Shaping a nanobody against LAMTOR5

The surface that the nanobody covered on LAMTOR5, a subunit of the Ragulator complex, here from Oryzias, ran from the N-terminal helix across the neighboring strands and their connecting loops. The structures were all modeled, so each effect on binding described here is a prediction and none was measured.

Target: MESTLEQHLDDTMKNPGVLGILCTDQQGHNLGCRGSLSDEHGGVVSVLAKQAAALTRDLTDTPTVCLESESGNILVRSHGTITVAVHKMHGEDNGTSWSCVVKK

Starting nanobody: QVQLVESGGGSVQPGESLRLSCQASGRISDFVSVAWYRQAPGKQRELVARILSDGSTNYGDSAWGRFTISRDNTRNTVYLQMTSLNVEDTAVYYCNGVTPRSSSPFDFAEYWGRGTQVTVSS

Predicted starting complex, target first:
Amino acid sequence: MESTLEQHLDDTMKNPGVLGILCTDQQGHNLGCRGSLSDEHGGVVSVLAKQAAALTRDLTDTPTVCLESESGNILVRSHGTITVAVHKMHGEDNGTSWSCVVKK
Amino acid sequence: QVQLVESGGGSVQPGESLRLSCQASGRISDFVSVAWYRQAPGKQRELVARILSDGSTNYGDSAWGRFTISRDNTRNTVYLQMTSLNVEDTAVYYCNGVTPRSSSPFDFAEYWGRGTQVTVSS
């Protein structure tokens, strides 16, 4: 039987253009991952999210970090005690609020 | 709306044991993570223990071999068994639960209990 986390990870991988997902806690512990993101990224992802939150100092709105590169975009966002990173092919816009799209 | 209710706190002497319980109003199996945090006066809230939906566990540094987290899905409850308690373990202990929301991979509902006081004094 697939756990709730496993189903969440699997459902995310079904979104067009998603290459990987990683969920960590605030200390970088890997809570689960799929695809291009793995244990190796947990520490960096959690630290990146913490630094972004400190930069904005917004207690009611959590920043999203978008890392654009030739291999796609990595979106990092915290929600309470959980940090999520999604690796997505660039140029994919599936109409969701969590897509990082540069509009010019 | 899910509620988390802690119980089992109290006053004990150093070296004694306590078992904390966290009962959910919804299904505990729907949580990605259920965790115990604690906050002592003048300190930041810190992770004590976490149990994931697949049963795997993580422990904070403060637990160091003395505490065990477990889950009973039939009772819809997560437990924290604390042994060899000392004065530094005096704190309010909070149950925390996280469930995913379907609106995005980043969207989670996070729930906190009101906490249960643990006091260790000679």

Residues are numbered sequentially along each chain, without an antibody numbering scheme. Every swap was in the binder, and each variant was built on the best design so far and compared with it.

Phe108→Val changed a CDR3 ring that lay against target His79, Ile82 and Val84, its backbone hydrogen-bonding to His79. Carrying this swap, the binder was predicted to attach far less firmly. No reliable pose emerged, but valine was plausibly too short to span those residues.

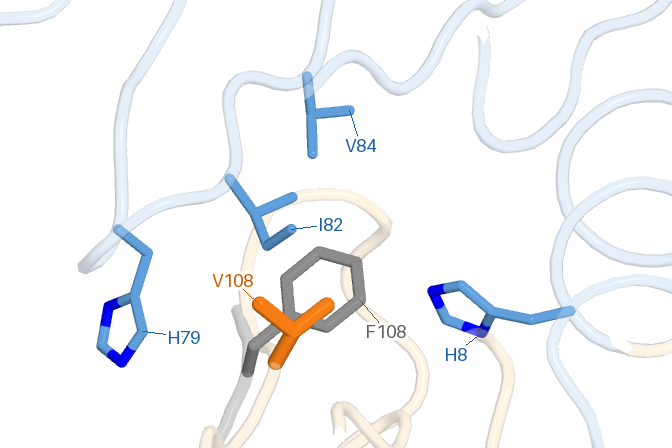
Phe108→Val beside target His8, His79, Ile82 and Val84, with the old side chain gray, the new one orange and target residues blue. Each close-up shows one of several predicted models, with close polar atoms joined by dashes; only those that persist from model to model count as bonds in the text.

Asp54→Ser replaced a CDR2 carboxylate that sat close to another, target Glu6. This variant looked like a better binder in the model and was carried forward. Serine only grazed target Ser3 and Glu6, while binder Ser53 gained hydrogen bonds to the backbone of target Thr4 and Leu5. Relieving the charge repulsion probably let the loop settle against the helix.

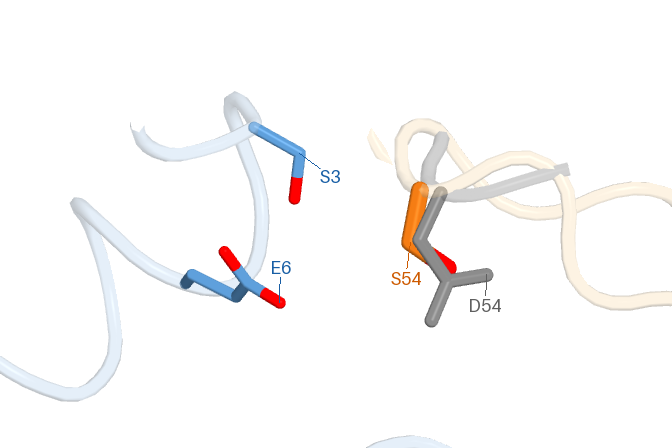
Asp54→Ser near target Ser3 and Glu6.

Pro100→Arg altered a CDR3 residue resting on target Thr4 and His8. As a result, much of the predicted affinity was lost. The model found no convincing pose; a long, charged side chain may have fitted poorly where the compact proline had met the helix.

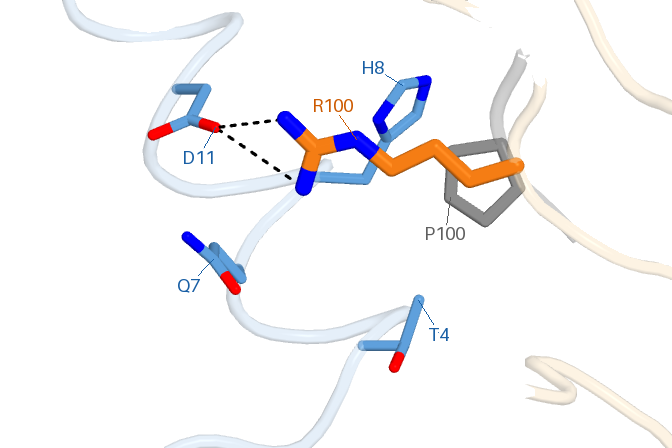
Pro100→Arg with target Thr4, Gln7, His8 and Asp11.

Ser104→Asp put a charge at a CDR3 position that had only brushed target His8. Here, computed binding held steady, and serine stayed. Aspartate leaned on target Trp98, but binder Ser53 lost its contacts with target Thr4, so gains and losses may have canceled.

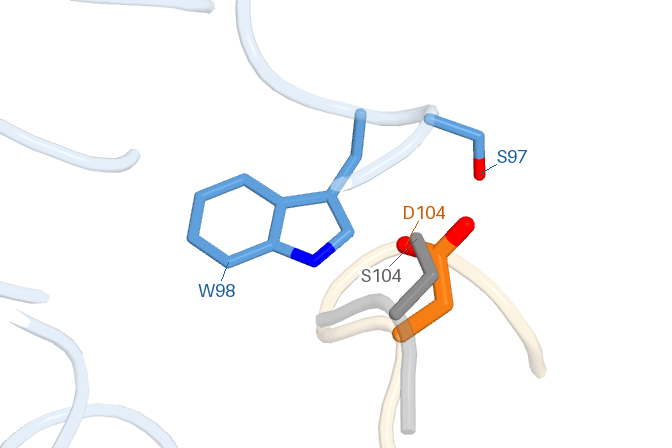
Ser104→Asp beside target Ser97 and Trp98.

Arg50→Tyr + Ser54→Leu changed two CDR2 residues: the arginine had formed a salt bridge with target Asp25, and the serine had grazed target Ser3 and Glu6. With both swaps, the binder was expected to bind better, and it became the best design so far. The pose shifted. Tyr50 hydrogen-bonded to Asp25 and packed against it and target Thr81, while Leu54 found no steady partner. In CDR1, Val32 and Ser33 reached target Ile82, and Ser33 also hydrogen-bonded to Thr81. Tyrosine offers both a hydroxyl and a flat packing face, which could suit this partly polar patch, though neither swap was tested alone.

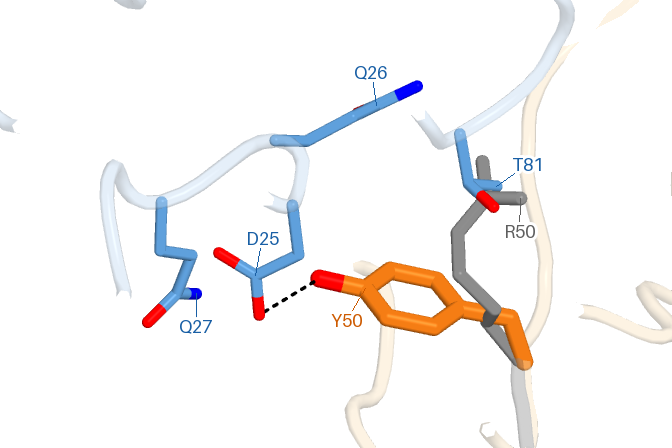
Arg50→Tyr with target Asp25, Gln26, Gln27 and Thr81, the old binder laid onto the new pose.

Glu110→Gln neutralized a CDR3 residue that touched target His79 and hydrogen-bonded to the backbone of target Gly80. The binder was predicted to attach about as firmly as before, and glutamate was retained. Glutamine kept the His79 contact without the hydrogen bond, suggesting that neither that bond nor the charge contributed much.

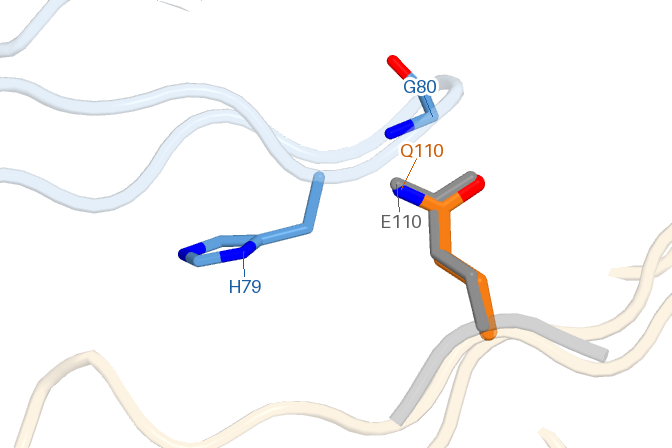
Glu110→Gln beside target His79 and Gly80.

Tyr50→Arg + Val98→Ile exchanged the ring on target Asp25 and Thr81, along with a CDR3 valine touching target His79. The variant looked like a far worse binder in the model. Arg50 recovered its salt bridge and Ile98 met target Ile82, but the pose moved, and binder Val32 and Ser33 lost their hold on Thr81 and Ile82. The salt bridge apparently could not compensate, although the isoleucine may have shared the blame.

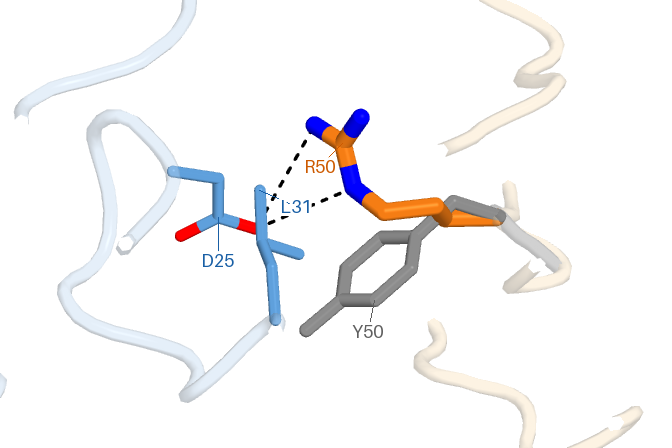
Tyr50→Arg with target Asp25 and Leu31, the old binder laid onto the new pose.

Phe106→Leu + Phe108→Ile replaced both CDR3 phenylalanines. The first had covered target Leu75, Arg77, Val84 and Val86, and the second target His8, His79 and Val84. Predicted affinity fell sharply. Leu106 no longer reached Arg77, and Ile108 no longer reached His8. The smaller side chains probably filled the space between helix and strands less completely, but their separate effects could not be resolved.

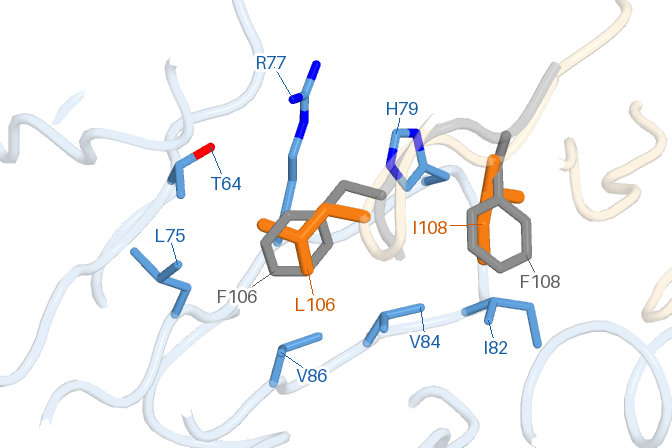
Phe106→Leu + Phe108→Ile with target Leu75, Arg77, His79, Val84 and Val86.

Val34→Met + Tyr50→Arg combined a CDR1 position that had no steady target contact with the tyrosine on target Asp25 and Thr81. Modeled binding deteriorated badly. Met34 made no lasting contact either, and Arg50 again paired with Asp25 as the pose shifted and the CDR1 contacts with target Thr81 and Ile82 disappeared. Seeing that pattern twice pointed toward the loss of tyrosine, though an indirect effect of methionine remained possible.

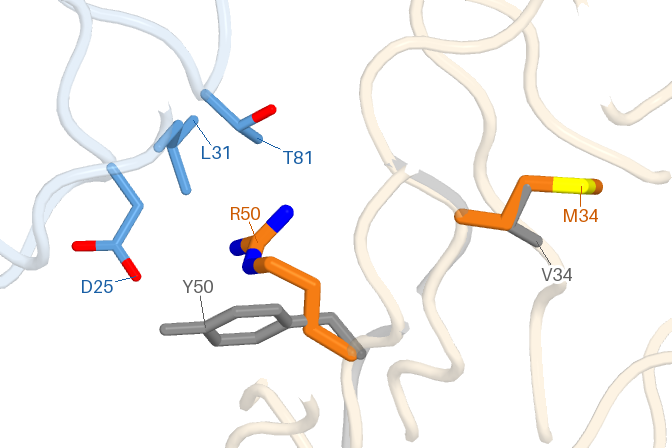
Val34→Met + Tyr50→Arg with target Asp25, Leu31 and Thr81, the old binder laid onto the new pose.

Tyr50→Glu + Phe106→Ser substituted the ring on target Asp25 and Thr81 and the ring over target Leu75, Arg77, Val84 and Val86. Carrying this pair, the binder was expected to bind far worse. Glu50 hydrogen-bonded to Thr81 but left Asp25, as like charges might. Ser106 merely skimmed target His8 and Thr12, having lost the strand contacts and a backbone hydrogen bond to target His79. Either change could have been costly.

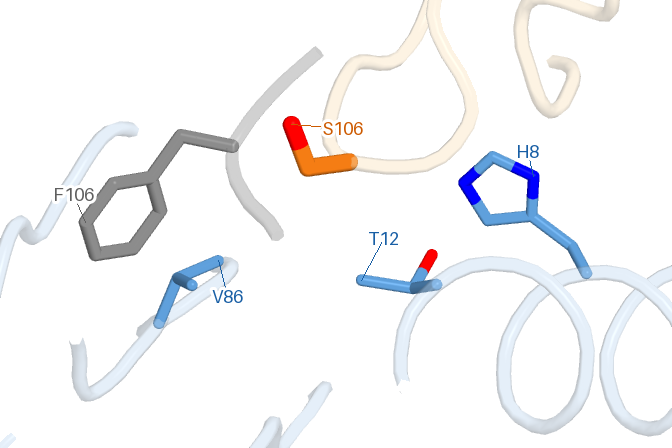
Phe106→Ser with target His8, Thr12 and Val86, the old binder laid onto the new pose.

Leu52→Trp + Pro105→Leu changed a CDR2 residue lying on target Leu31 and a CDR3 proline that touched target Thr12 and Val86 and hydrogen-bonded through its backbone to target His8. The binder was predicted to attach much less firmly, and no trustworthy pose was found. Tryptophan might have crowded Leu31, or leucine might have upset CDR3, but there were no contacts to settle the matter.

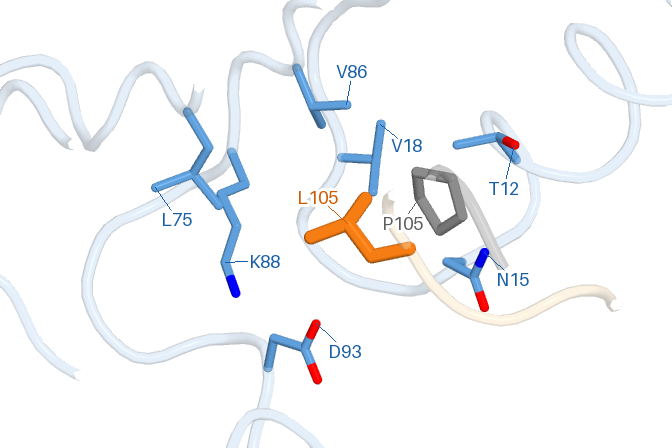
Pro105→Leu with target Thr12, Asn15, Val18, Leu75, Val86 and Lys88.

Pro100→Ile swapped the proline on target Thr4 and His8 for a branched hydrophobic residue. This variant looked like a worse binder in the model. Isoleucine kept both contacts and added target Leu5, yet binder Ser103 lost its backbone hydrogen bond to target Asn15, and binder Pro105 left target Val86. Together with the arginine result, this suggested that proline helped to set the shape of the loop.

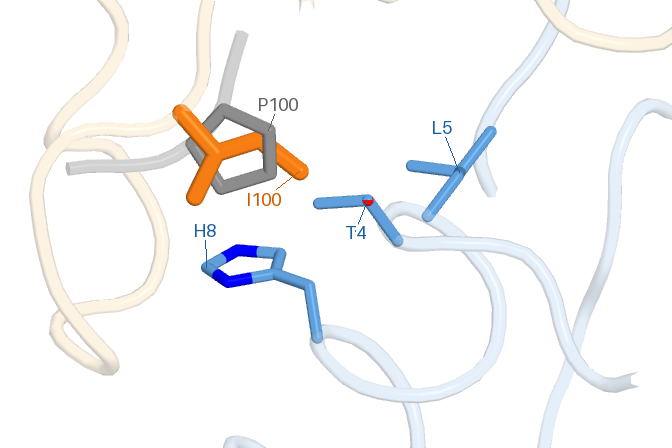
Pro100→Ile against target Thr4, Leu5 and His8.

Pro105→Tyr enlarged the residue on target Thr12 and Val86, whose backbone bonded to target His8. Predicted affinity was neither gained nor lost to any real degree, so proline stayed. Tyrosine preserved those contacts, reached target Val18, Lys88 and Asn94, and hydrogen-bonded to Lys88. There seemed to be room for a ring here, though the contacts did not explain why it brought no benefit.

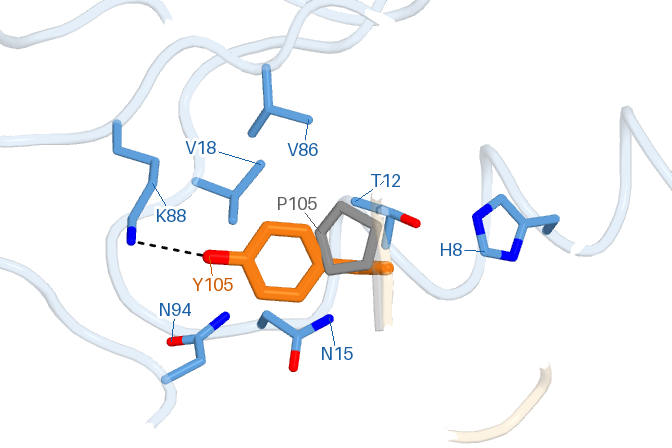
Pro105→Tyr with target His8, Thr12, Val18, Val86, Lys88 and Asn94.

Phe108→Ser put a small polar residue in place of the ring among target His8, His79 and Val84. Computed binding deteriorated steeply. Serine touched only His79, and binder Ser102 and Ser103 lost their backbone hydrogen bonds to target His8 and Asn15. As the valine result had hinted, the ring probably anchored CDR3 between helix and strands.

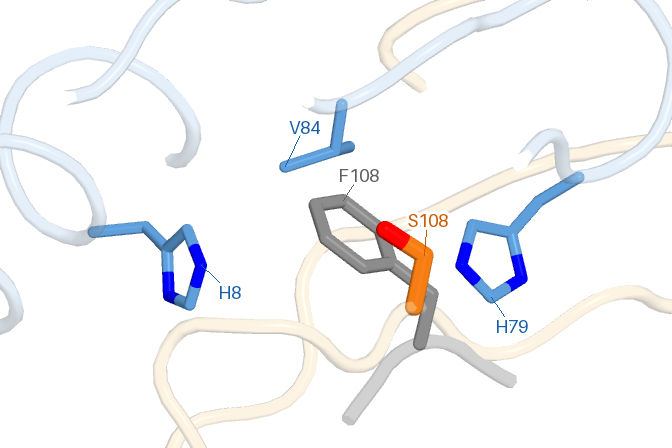
Phe108→Ser with target His8, His79 and Val84.

Phe106→Ser + Phe108→Ser removed both rings from the patch extending from target His8 and His79 to Leu75 and Val86. The binder was expected to bind far worse, and the model could not place it with confidence. Since serine at 108 had been damaging alone, this said little about position 106.

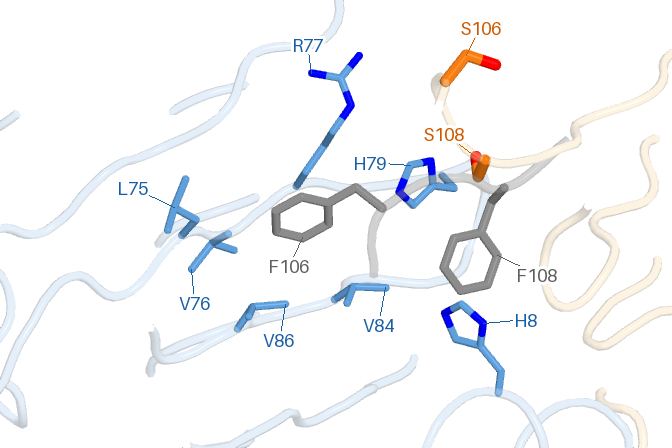
Phe106→Ser + Phe108→Ser with target His8, Leu75, Arg77, His79, Val84 and Val86, the variant laid onto the earlier design's pose.

Asp30→Glu lengthened a CDR1 side chain that only just reached target Thr4. The binder was predicted to attach with about equal firmness, and the swap was not kept. Glutamate made the same glancing contact, so the position was probably peripheral.

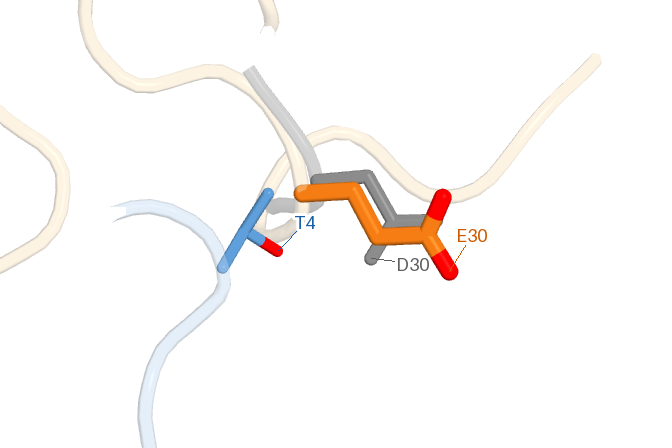
Asp30→Glu near target Thr4.

Phe106→Asn placed an amide where the ring had covered target Leu75, Arg77, Val84 and Val86. In the model, the variant looked neither better nor worse, and phenylalanine remained. Asparagine packed only on Val86 but kept the backbone hydrogen bond to target His79, while binder Pro100 and Phe108 gained contact with target Leu5. That adjustment may have compensated. A ring at 106 thus appeared dispensable, and the earlier losses involving this position may have owed much to the accompanying swaps.

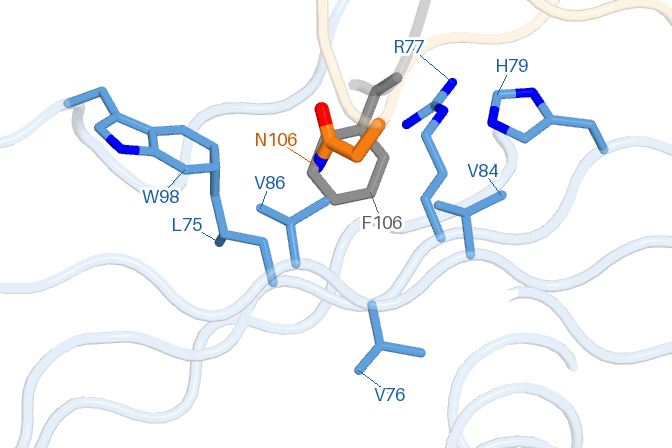
Phe106→Asn with target Leu75, Arg77, His79, Val84 and Val86.

The best design overall differed from the start by Arg50→Tyr + Asp54→Leu. It was predicted to bind far better than the starting nanobody, with moderate confidence in the modeled interface.

Final nanobody: QVQLVESGGGSVQPGESLRLSCQASGRISDFVSVAWYRQAPGKQRELVAYILSLGSTNYGDSAWGRFTISRDNTRNTVYLQMTSLNVEDTAVYYCNGVTPRSSSPFDFAEYWGRGTQVTVSS

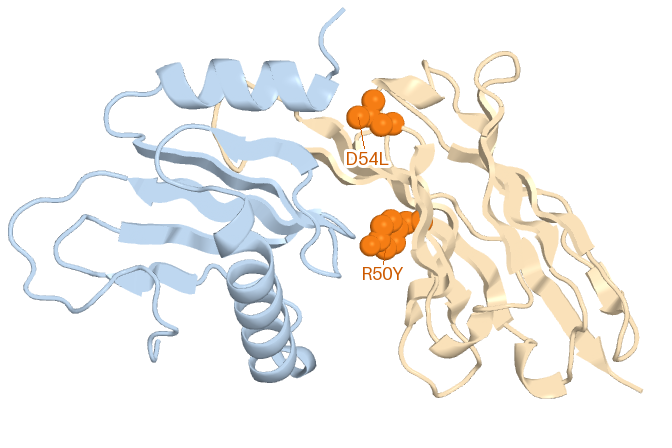
The whole final complex, with the target pale blue, the binder pale orange and the side chains that differ from the start as orange spheres.

Against this target, the predictions favored a binder whose CDR3 bridged the helix and strands, with a large aromatic at 108 against target His8, His79 and Val84, and proline at 100 on target Thr4 and His8. They favored an uncharged residue at binder position 54, near target Glu6. With less certainty, because it was never changed alone, they favored tyrosine at 50 against target Asp25 and Thr81, in a pose that brought CDR1 onto Thr81 and target Ile82. Binder positions 30, 104, 105, 106 and 110 each tolerated a substitution without a predicted gain. The changes to avoid were shrinking Phe108, replacing Pro100 with a bulkier residue, placing an acid near target Glu6 and, probably, trading Tyr50 for a charged side chain, even one that made a salt bridge.